# Substitutions in a nanobody against a bacterial ferredoxin

The target is the ferredoxin component of bacterial carbazole 1,9a-dioxygenase.

Target sequence: MTVAEHTIHFLCRTSDVPHGCAKRVELAGRAPVAVFNLDGRFHVTDDTCTHGEASLCDGEIDGEVVECPFHQGAFDIRTGKAVGAPCIVDLKTYAVVVEDDAVGIRIAD

Starting nanobody, numbered sequentially rather than by an antibody scheme: EVQLVESGGGVVQPGRSLRLSCAASGFLLSFYIMHWVRQAPGKGLEWIGNISRKGRTHYNPSLKSLVTISRDDSTNTLYLQMNSLRAEDTAIYYCARYSPSGGRFGNGYDSWGKGTLVTVSS

A model of the two together, with the target as the first chain:
């Protein structure tokens, strides 16, 4: 039983992130995260592009890829993998929990 | 100041088509993801679809074959084309600006128009 070392952190409601959109969510003491809604499936990454300081929530979403708004780099939203130059460092992704209409992530405290 | 003004609503017969307009001022449409939503009498808001900053569209799957969203950046105007209208399409139609930092009530829309009423009736 390892559940006591991880907490589900509420981020937003499912209705807060329309299809094909991303929502930026601030976490106390941490960098912000991006919550993506891809056809009713929710994914969460760090919001800050690993190449620059751009917010990925402001980036263009094409299928399962988000483009960094400043430098044309790109990441796979589901895996965080950098898939377009100049981005070469992967994004951190988070384990998503969706219950009822609440979107959360499991992170270690 | 940010303003969104919907127009083009009215009474229309079933099976007809209608194009709604949303005139934006105080900001450029191409800098935001813009949405069409509607509210039928006695119902909650229903998302119709959106258009991305680069012009990519996404639609509510139940409406996908019936609607088209477009944007004219030279006139800063957003459009909703609706085809094969049905009585259940009777609603107030709104254009809305999406903000990734979220609106106060959680739906992410930080600016709304007053809406334009579409009544589909014989």
């Amino acid at each position: 039983m390892t559940v006591a070392e991880h907490t589900i952190h509420f981020l937003c409601r499912t209705s807060d992130v329309p299809h094909g959109c991303a929502k930026r969510v601030e976490l106390a003491g941490r960098a912000p995260v991006a919550v993506f809604n891809l056809d009713g499936r929710f994914h969460v990454t760090d919001d800050t592009c690993t190449h620059g300081e751009a917010s990925l929530c402001d980036g263009e979403i094409d299928g399962e890829v988000v483009e960094c708004p400043f430098h044309q780099g790109a990441f796979d939203i589901r895996t965080g993998k950098a898939v377009g130059a100049p981005c070469i460092v992967d994004l951190k992704t988070y384990a998503v929990v969706v219950e009822d209409d609440a979107v959360g992530i499991r992170i270690a405290d | 100041e940010v303003q969104l003004v919907e127009s083009g609503g009215g009474v229309v017969q079933p099976g007809r088509s209608l194009r709604l307009s949303c005139a934006a001022s105080g900001f450029l449409l191409s800098f935001y993801i813009m949405h069409w939503v509607r509210q039928a009498p006695g119902k909650g808001l229903e998302w119709i679809g959106n258009i991305s900053r680069k012009g990519r569209t996404h639609y509510n799957p139940s409406l996908k074959s019936l609607v088209t969203i477009s944007r004219d950046d030279s006139t800063n105007t957003l459009y909703l084309q609706m085809n094969s209208l049905r009585a259940e399409d009777t609603a107030i139609y709104y254009c809305a600006r999406y903000s990734p930092s979220g609106g106060r009530f959680g739906n992410g829309y930080d600016s709304w128009g007053k809406g334009t009423l579409v009544t589909v009736s014989s």

All structures and binding outcomes here are computed predictions, not measurements.

## H58Y

What happens when tyrosine replaces His58 in the nanobody's CDR2? The variant ranks about the same, so histidine stays. Both rings rest against target His19, and tyrosine adds a hydrogen bond to the backbone of target Ile61. That bond may do little more than replace one to water.

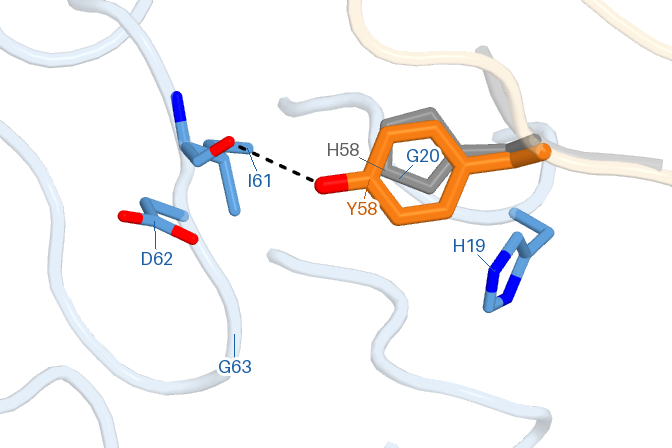
H58Y near target His19, Gly20 and Ile61, with the old side chain gray, the new one orange and target residues blue. Each close-up shows one of several predicted models, with close polar atoms joined by dashes; only those that persist from model to model count as bonds in the text.

## Y109V

How does valine fare in place of Tyr109 in CDR3? It ranks worse and is set aside. Tyrosine lies against target Pro18, a common pairing of aromatic and proline rings. Valine may be too short to reach, though the variant has no reliable modelled structure to confirm this.

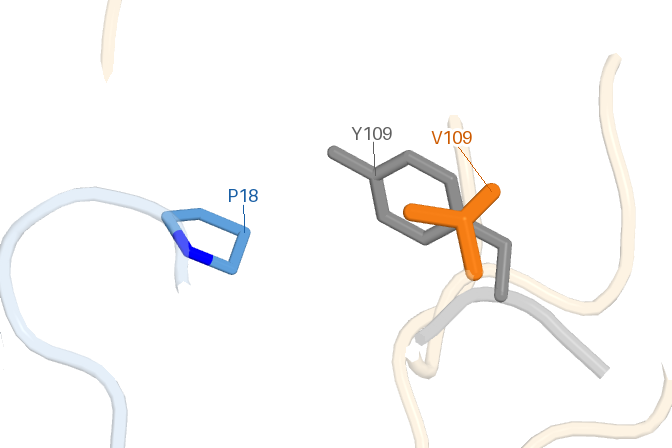
Y109V beside target Pro18.

## S52R

What if Ser52 in CDR2 becomes arginine? The substitution is predicted to destabilize the complex greatly, and serine remains. Serine hydrogen-bonds to target Glu60, whereas the arginine variant cannot be placed with confidence. A positive charge would seem to suit glutamate, but there may be no room for so long a side chain.

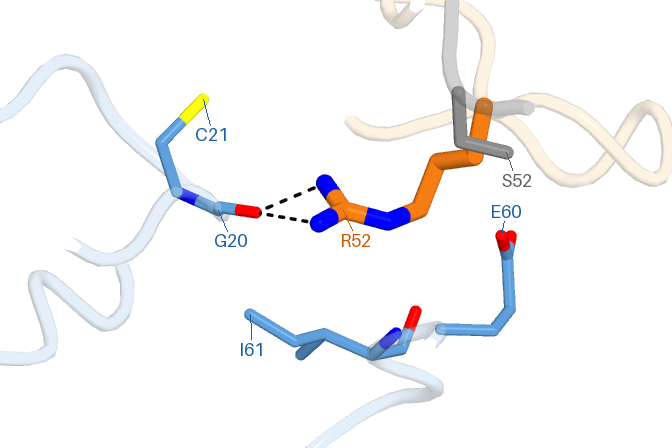
S52R with target Gly20, Cys21, Glu60 and Ile61.

## Y98L

What does leucine do at Tyr98 in CDR3? It comes out far behind in the prediction and is dropped. Tyrosine contacts target Pro18, Cys21 and Ala22 and hydrogen-bonds to the Ala22 backbone. Leucine's placement is uncertain, but it has neither the broad ring nor the hydroxyl, and either loss could matter.

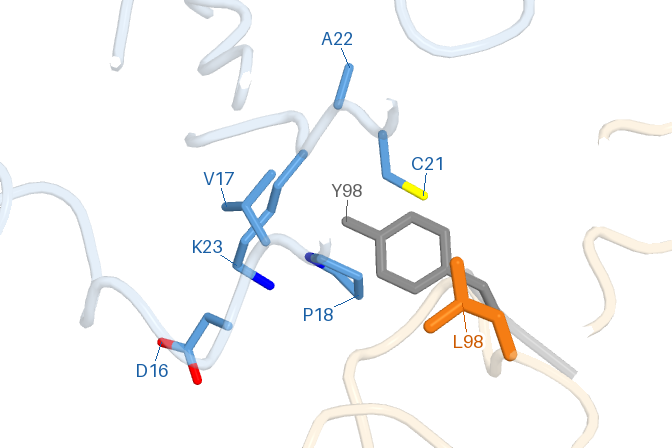
Y98L with target Pro18, Cys21 and Ala22.

## P100E

Suppose Pro100 in CDR3 becomes glutamate: what follows? The ranking hardly moves, and proline stays. Proline lies against target Cys57 and shares a backbone-to-backbone hydrogen bond with target Arg24. Glutamate also bonds to the Arg24 backbone, which may explain why it is tolerated even as binder Arg53 and Tyr98 lose their packing against target Asp58 and Ala22, respectively.

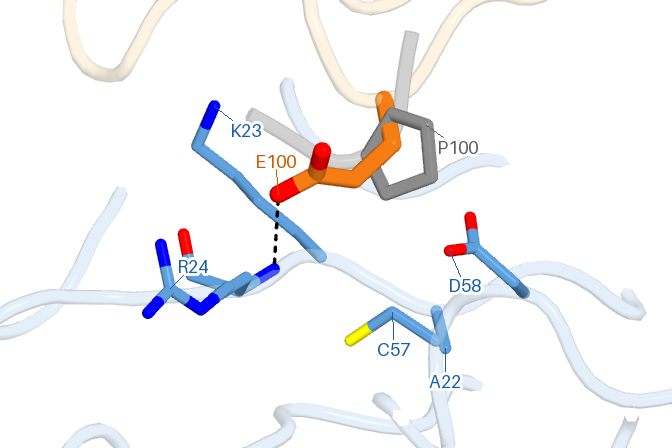
P100E near target Ala22, Arg24, Cys57 and Asp58.

## K54R

Where does arginine in place of CDR2's Lys54 rank? It comes out roughly level, so the working design keeps lysine. Either residue rests against target Glu60, hydrogen-bonds to it through the binder backbone and forms a salt bridge with target Glu67. Both long, positive side chains appear to suit this acidic patch.

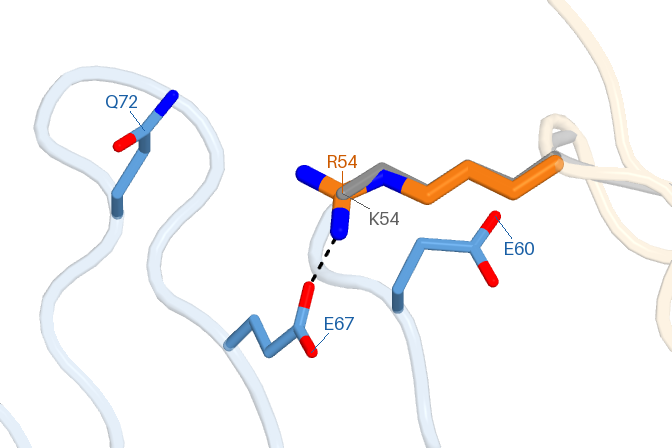
K54R with target Glu60, Glu67 and Gln72.

## G108P

What comes of putting proline at Gly108 in CDR3? It is predicted to stabilize the complex and joins the working design. Glycine only grazes target Asp16, while proline sits against it, and binder Ser101 gains a hydrogen bond to target Arg24. Besides adding contact surface, proline restricts the backbone and may hold the loop in a useful shape.

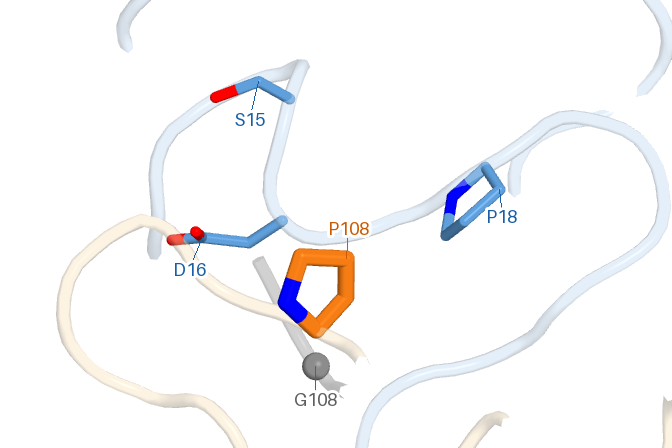
G108P beside target Ser15, Asp16 and Pro18.

## S52E

How does the working design respond to glutamate at Ser52? It ranks far worse, and serine is retained. No dependable arrangement of the complex emerges. Replacing a hydroxyl that bonds to target Glu60 with a larger, negative group plausibly brings both crowding and repulsion.

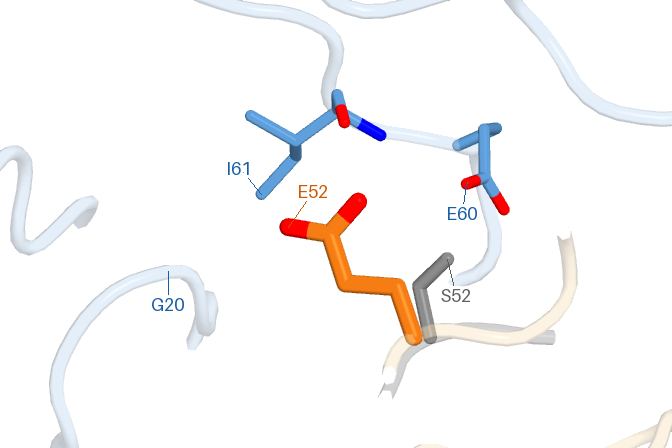
S52E with target Gly20, Glu60 and Ile61.

## R53M

What about methionine for Arg53 in CDR2? This variant comes out ahead in the prediction and becomes the working design. Arginine leans on target Asp58 and hydrogen-bonds to its backbone, while methionine only brushes target Asp58, Gly59 and Glu60. Binder Arg56 also loses its packing against Glu60. The contacts do not explain the gain.

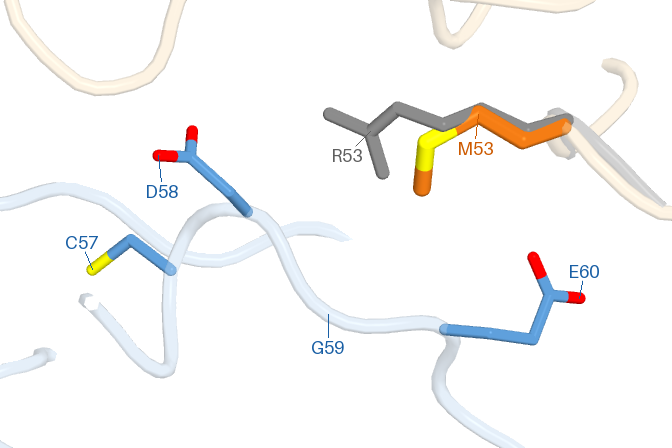
R53M near target Asp58, Gly59 and Glu60.

## P100Q

How does glutamine do at Pro100? It is expected to hurt greatly and is not kept. Proline's contacts with target Arg24 and Cys57 give way to a glancing touch on target Asp58, and binder Ser101 loses its bond to Arg24. The similarly sized glutamate keeps a bond to the Arg24 backbone, so losing that link may be the difference.

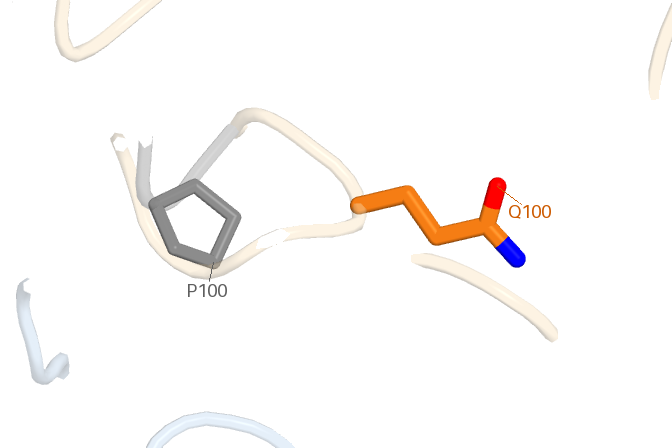
P100Q with the old binder laid onto the new pose and no target residue close enough to draw.

## S52K

What is the effect of lysine at Ser52? The variant ranks far worse and is discarded. Lysine lies against target Glu60 and Ile61 without serine's hydrogen bond. Binder Arg56 gains packing against Glu60, but binder Lys54 loses its backbone bond to that residue and binder His58 loses its contact with target Gly20. The longer side chain seems to disturb its neighbours.

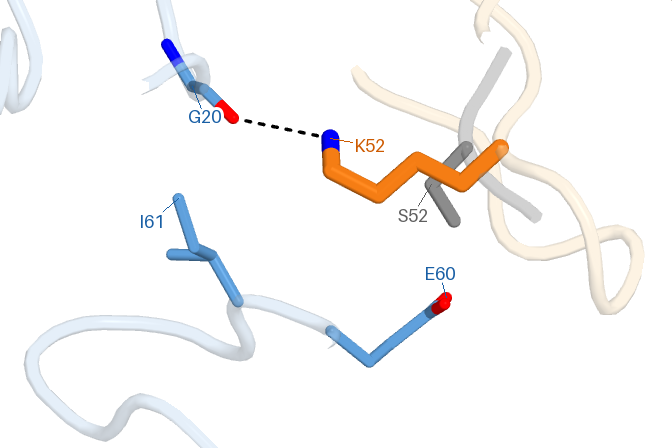
S52K with target Gly20, Glu60 and Ile61.

## H58S

And if His58 becomes serine? The substitution is expected to hurt, so histidine remains. In the working design its ring rests on target Gly20, whereas serine scarcely reaches target His19. Since tyrosine is tolerated here, the position appears to favor a ring large enough to meet this surface.

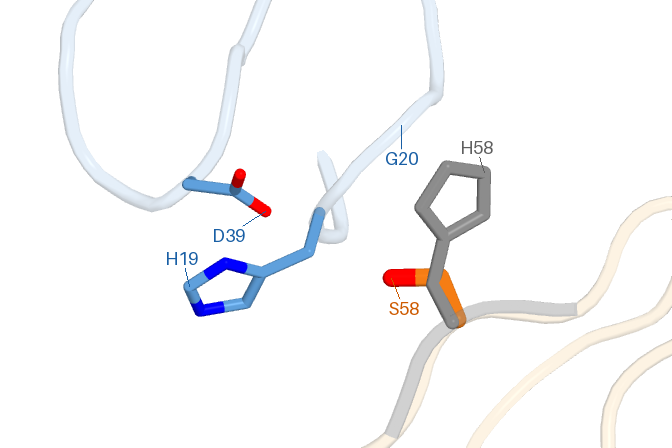
H58S near target His19, Gly20 and Asp39.

## Y98I

How does isoleucine compare with Tyr98? It is predicted to destabilize the complex severely, and tyrosine stays. The variant's structure is too uncertain to assign contacts. Taken with leucine, it suggests that hydrophobicity alone cannot replace tyrosine's fit against target Pro18, Cys21 and Ala22 and its bond to the target backbone.

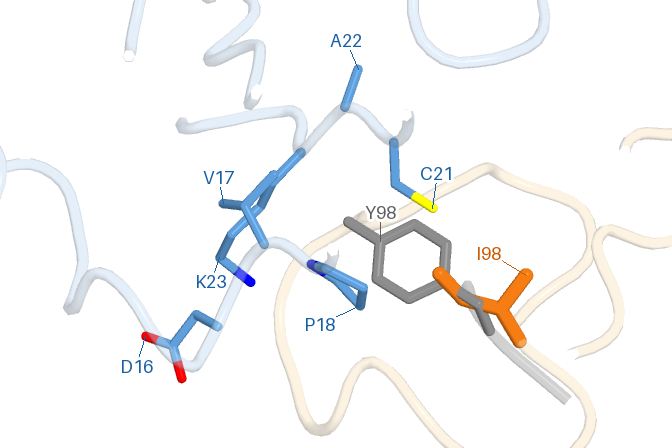
Y98I with target Pro18, Cys21 and Ala22.

## S101R

What happens with arginine at Ser101 in CDR3? It ranks better and is carried forward. Serine's hydrogen bond to target Arg24 is replaced by packing against that residue, a hydrogen bond to target Ser55 and a salt bridge with target Asp58. Two positive charges now sit close together, but the partners within arginine's longer reach apparently outweigh the repulsion.

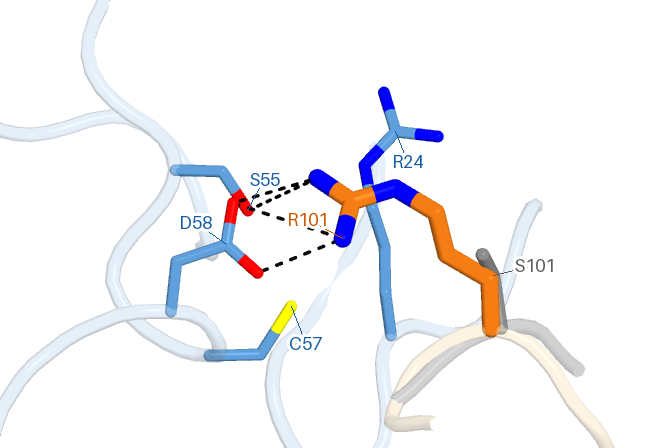
S101R with target Arg24, Ser55, Cys57 and Asp58.

## S52T

Where does threonine at Ser52 land? It comes out behind in the prediction and is not adopted. The hydrogen bond to target Glu60 survives. Binder Trp47 and Met53 gain packing against target Pro18 and Glu60, respectively, while binder Pro108 loses its contact with Pro18. The extra methyl group may shift how the nanobody sits.

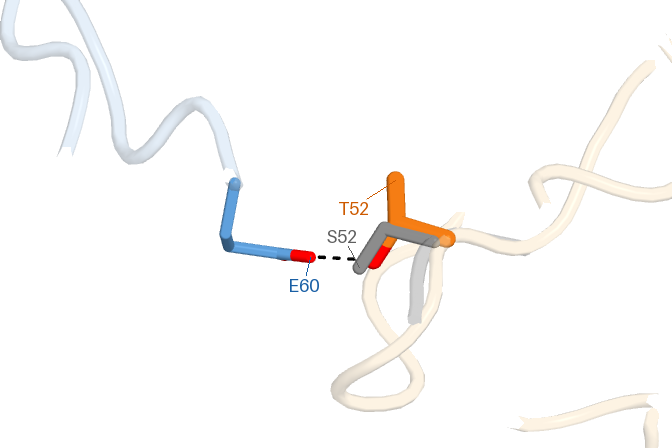
S52T beside target Glu60.

## S52N

What does asparagine do in place of Ser52? It ranks far worse, leaving serine in place. Asparagine also hydrogen-bonds to target Glu60, but a bond that the backbone of binder Met53 now makes to Glu60 is lost. Offering a hydrogen bond seems insufficient unless the side chain is also very small.

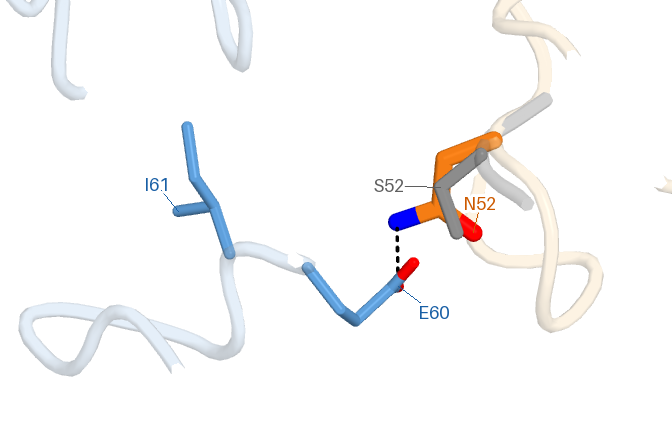
S52N with target Glu60 and Ile61.

## P100W

What follows when tryptophan replaces Pro100? The variant falls far behind in the prediction, and proline is kept. Tryptophan contacts target Lys23, Arg24 and Cys57, hydrogen-bonds to target Asp58 and bonds through its backbone to Lys23, while binder Tyr109 gains packing against target Pro18.

However, proline's bond to the Arg24 backbone is gone, and binder His58, Tyr98 and Arg101 lose their packing against target Gly20, Ala22 and Arg24, respectively. The bulky ring probably makes its contacts at the expense of the wider fit.

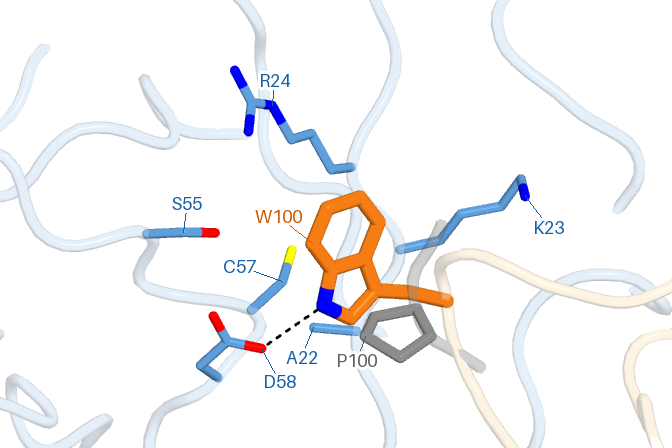
P100W with target Lys23, Arg24, Cys57 and Asp58.

## R101N

How does asparagine fare at Arg101? It is expected to hurt greatly, so arginine stays. Asparagine touches and hydrogen-bonds to target Arg24 without the like-charge pairing, but gives up the bond to target Ser55 and the salt bridge with target Asp58. Those interactions appear to be worth more than the relief from repulsion.

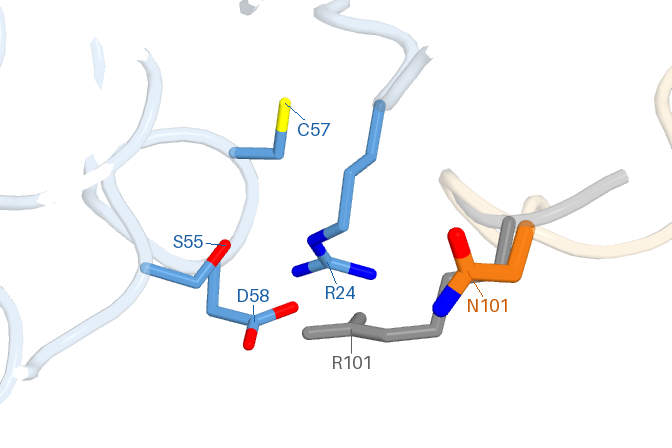
R101N with target Arg24, Ser55, Cys57 and Asp58.

## G108P+R53M+S101R

Which design ranks best overall? It carries G108P+R53M+S101R and comes out far ahead of the start, with a confidently predicted interface.

Final sequence: EVQLVESGGGVVQPGRSLRLSCAASGFLLSFYIMHWVRQAPGKGLEWIGNISMKGRTHYNPSLKSLVTISRDDSTNTLYLQMNSLRAEDTAIYYCARYSPRGGRFGNPYDSWGKGTLVTVSS

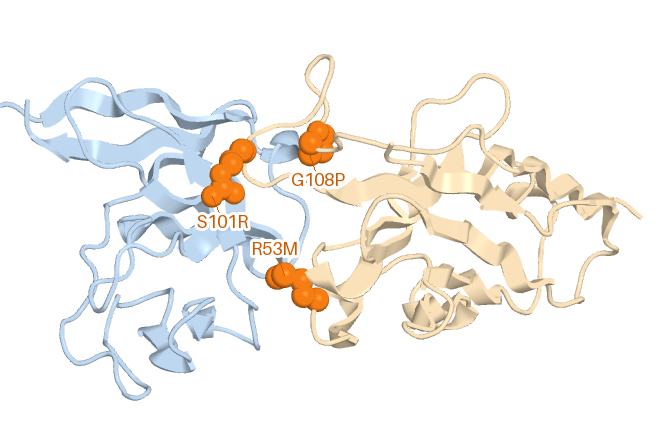
The whole final complex, with the target pale blue, the binder pale orange and the side chains that differ from the start as orange spheres.

So what does this target want from a binder? At its acidic patch of Glu60, Asp62 and Glu67, the predictions favor positive partners from CDR2: lysine or arginine at 54, alongside Arg56. Position 52 calls for serine, small and bonded to Glu60, since even threonine ranks worse and charged residues or asparagine rank far worse. At 53, methionine is favored over arginine for reasons that remain unclear.

Along target Pro18 to Ala22, the predictions favor rings on the binder: tyrosine at 98 and 109, histidine or tyrosine at 58, and proline at 108, which also reaches target Asp16. The smaller, non-aromatic replacements tried at 58, 98 and 109 all rank worse. Binder Ile33, His35, Trp47 and Asn50 also contact this stretch, but no variant tests them.

Around target Arg24, Ser55 and Asp58, the predictions favor arginine at binder position 101 and a residue at 100 that keeps a bond to the Arg24 backbone, as proline and glutamate do. They disfavor glutamine and tryptophan at 100 and, more generally, added bulk that gains local contacts while costing neighbouring residues theirs.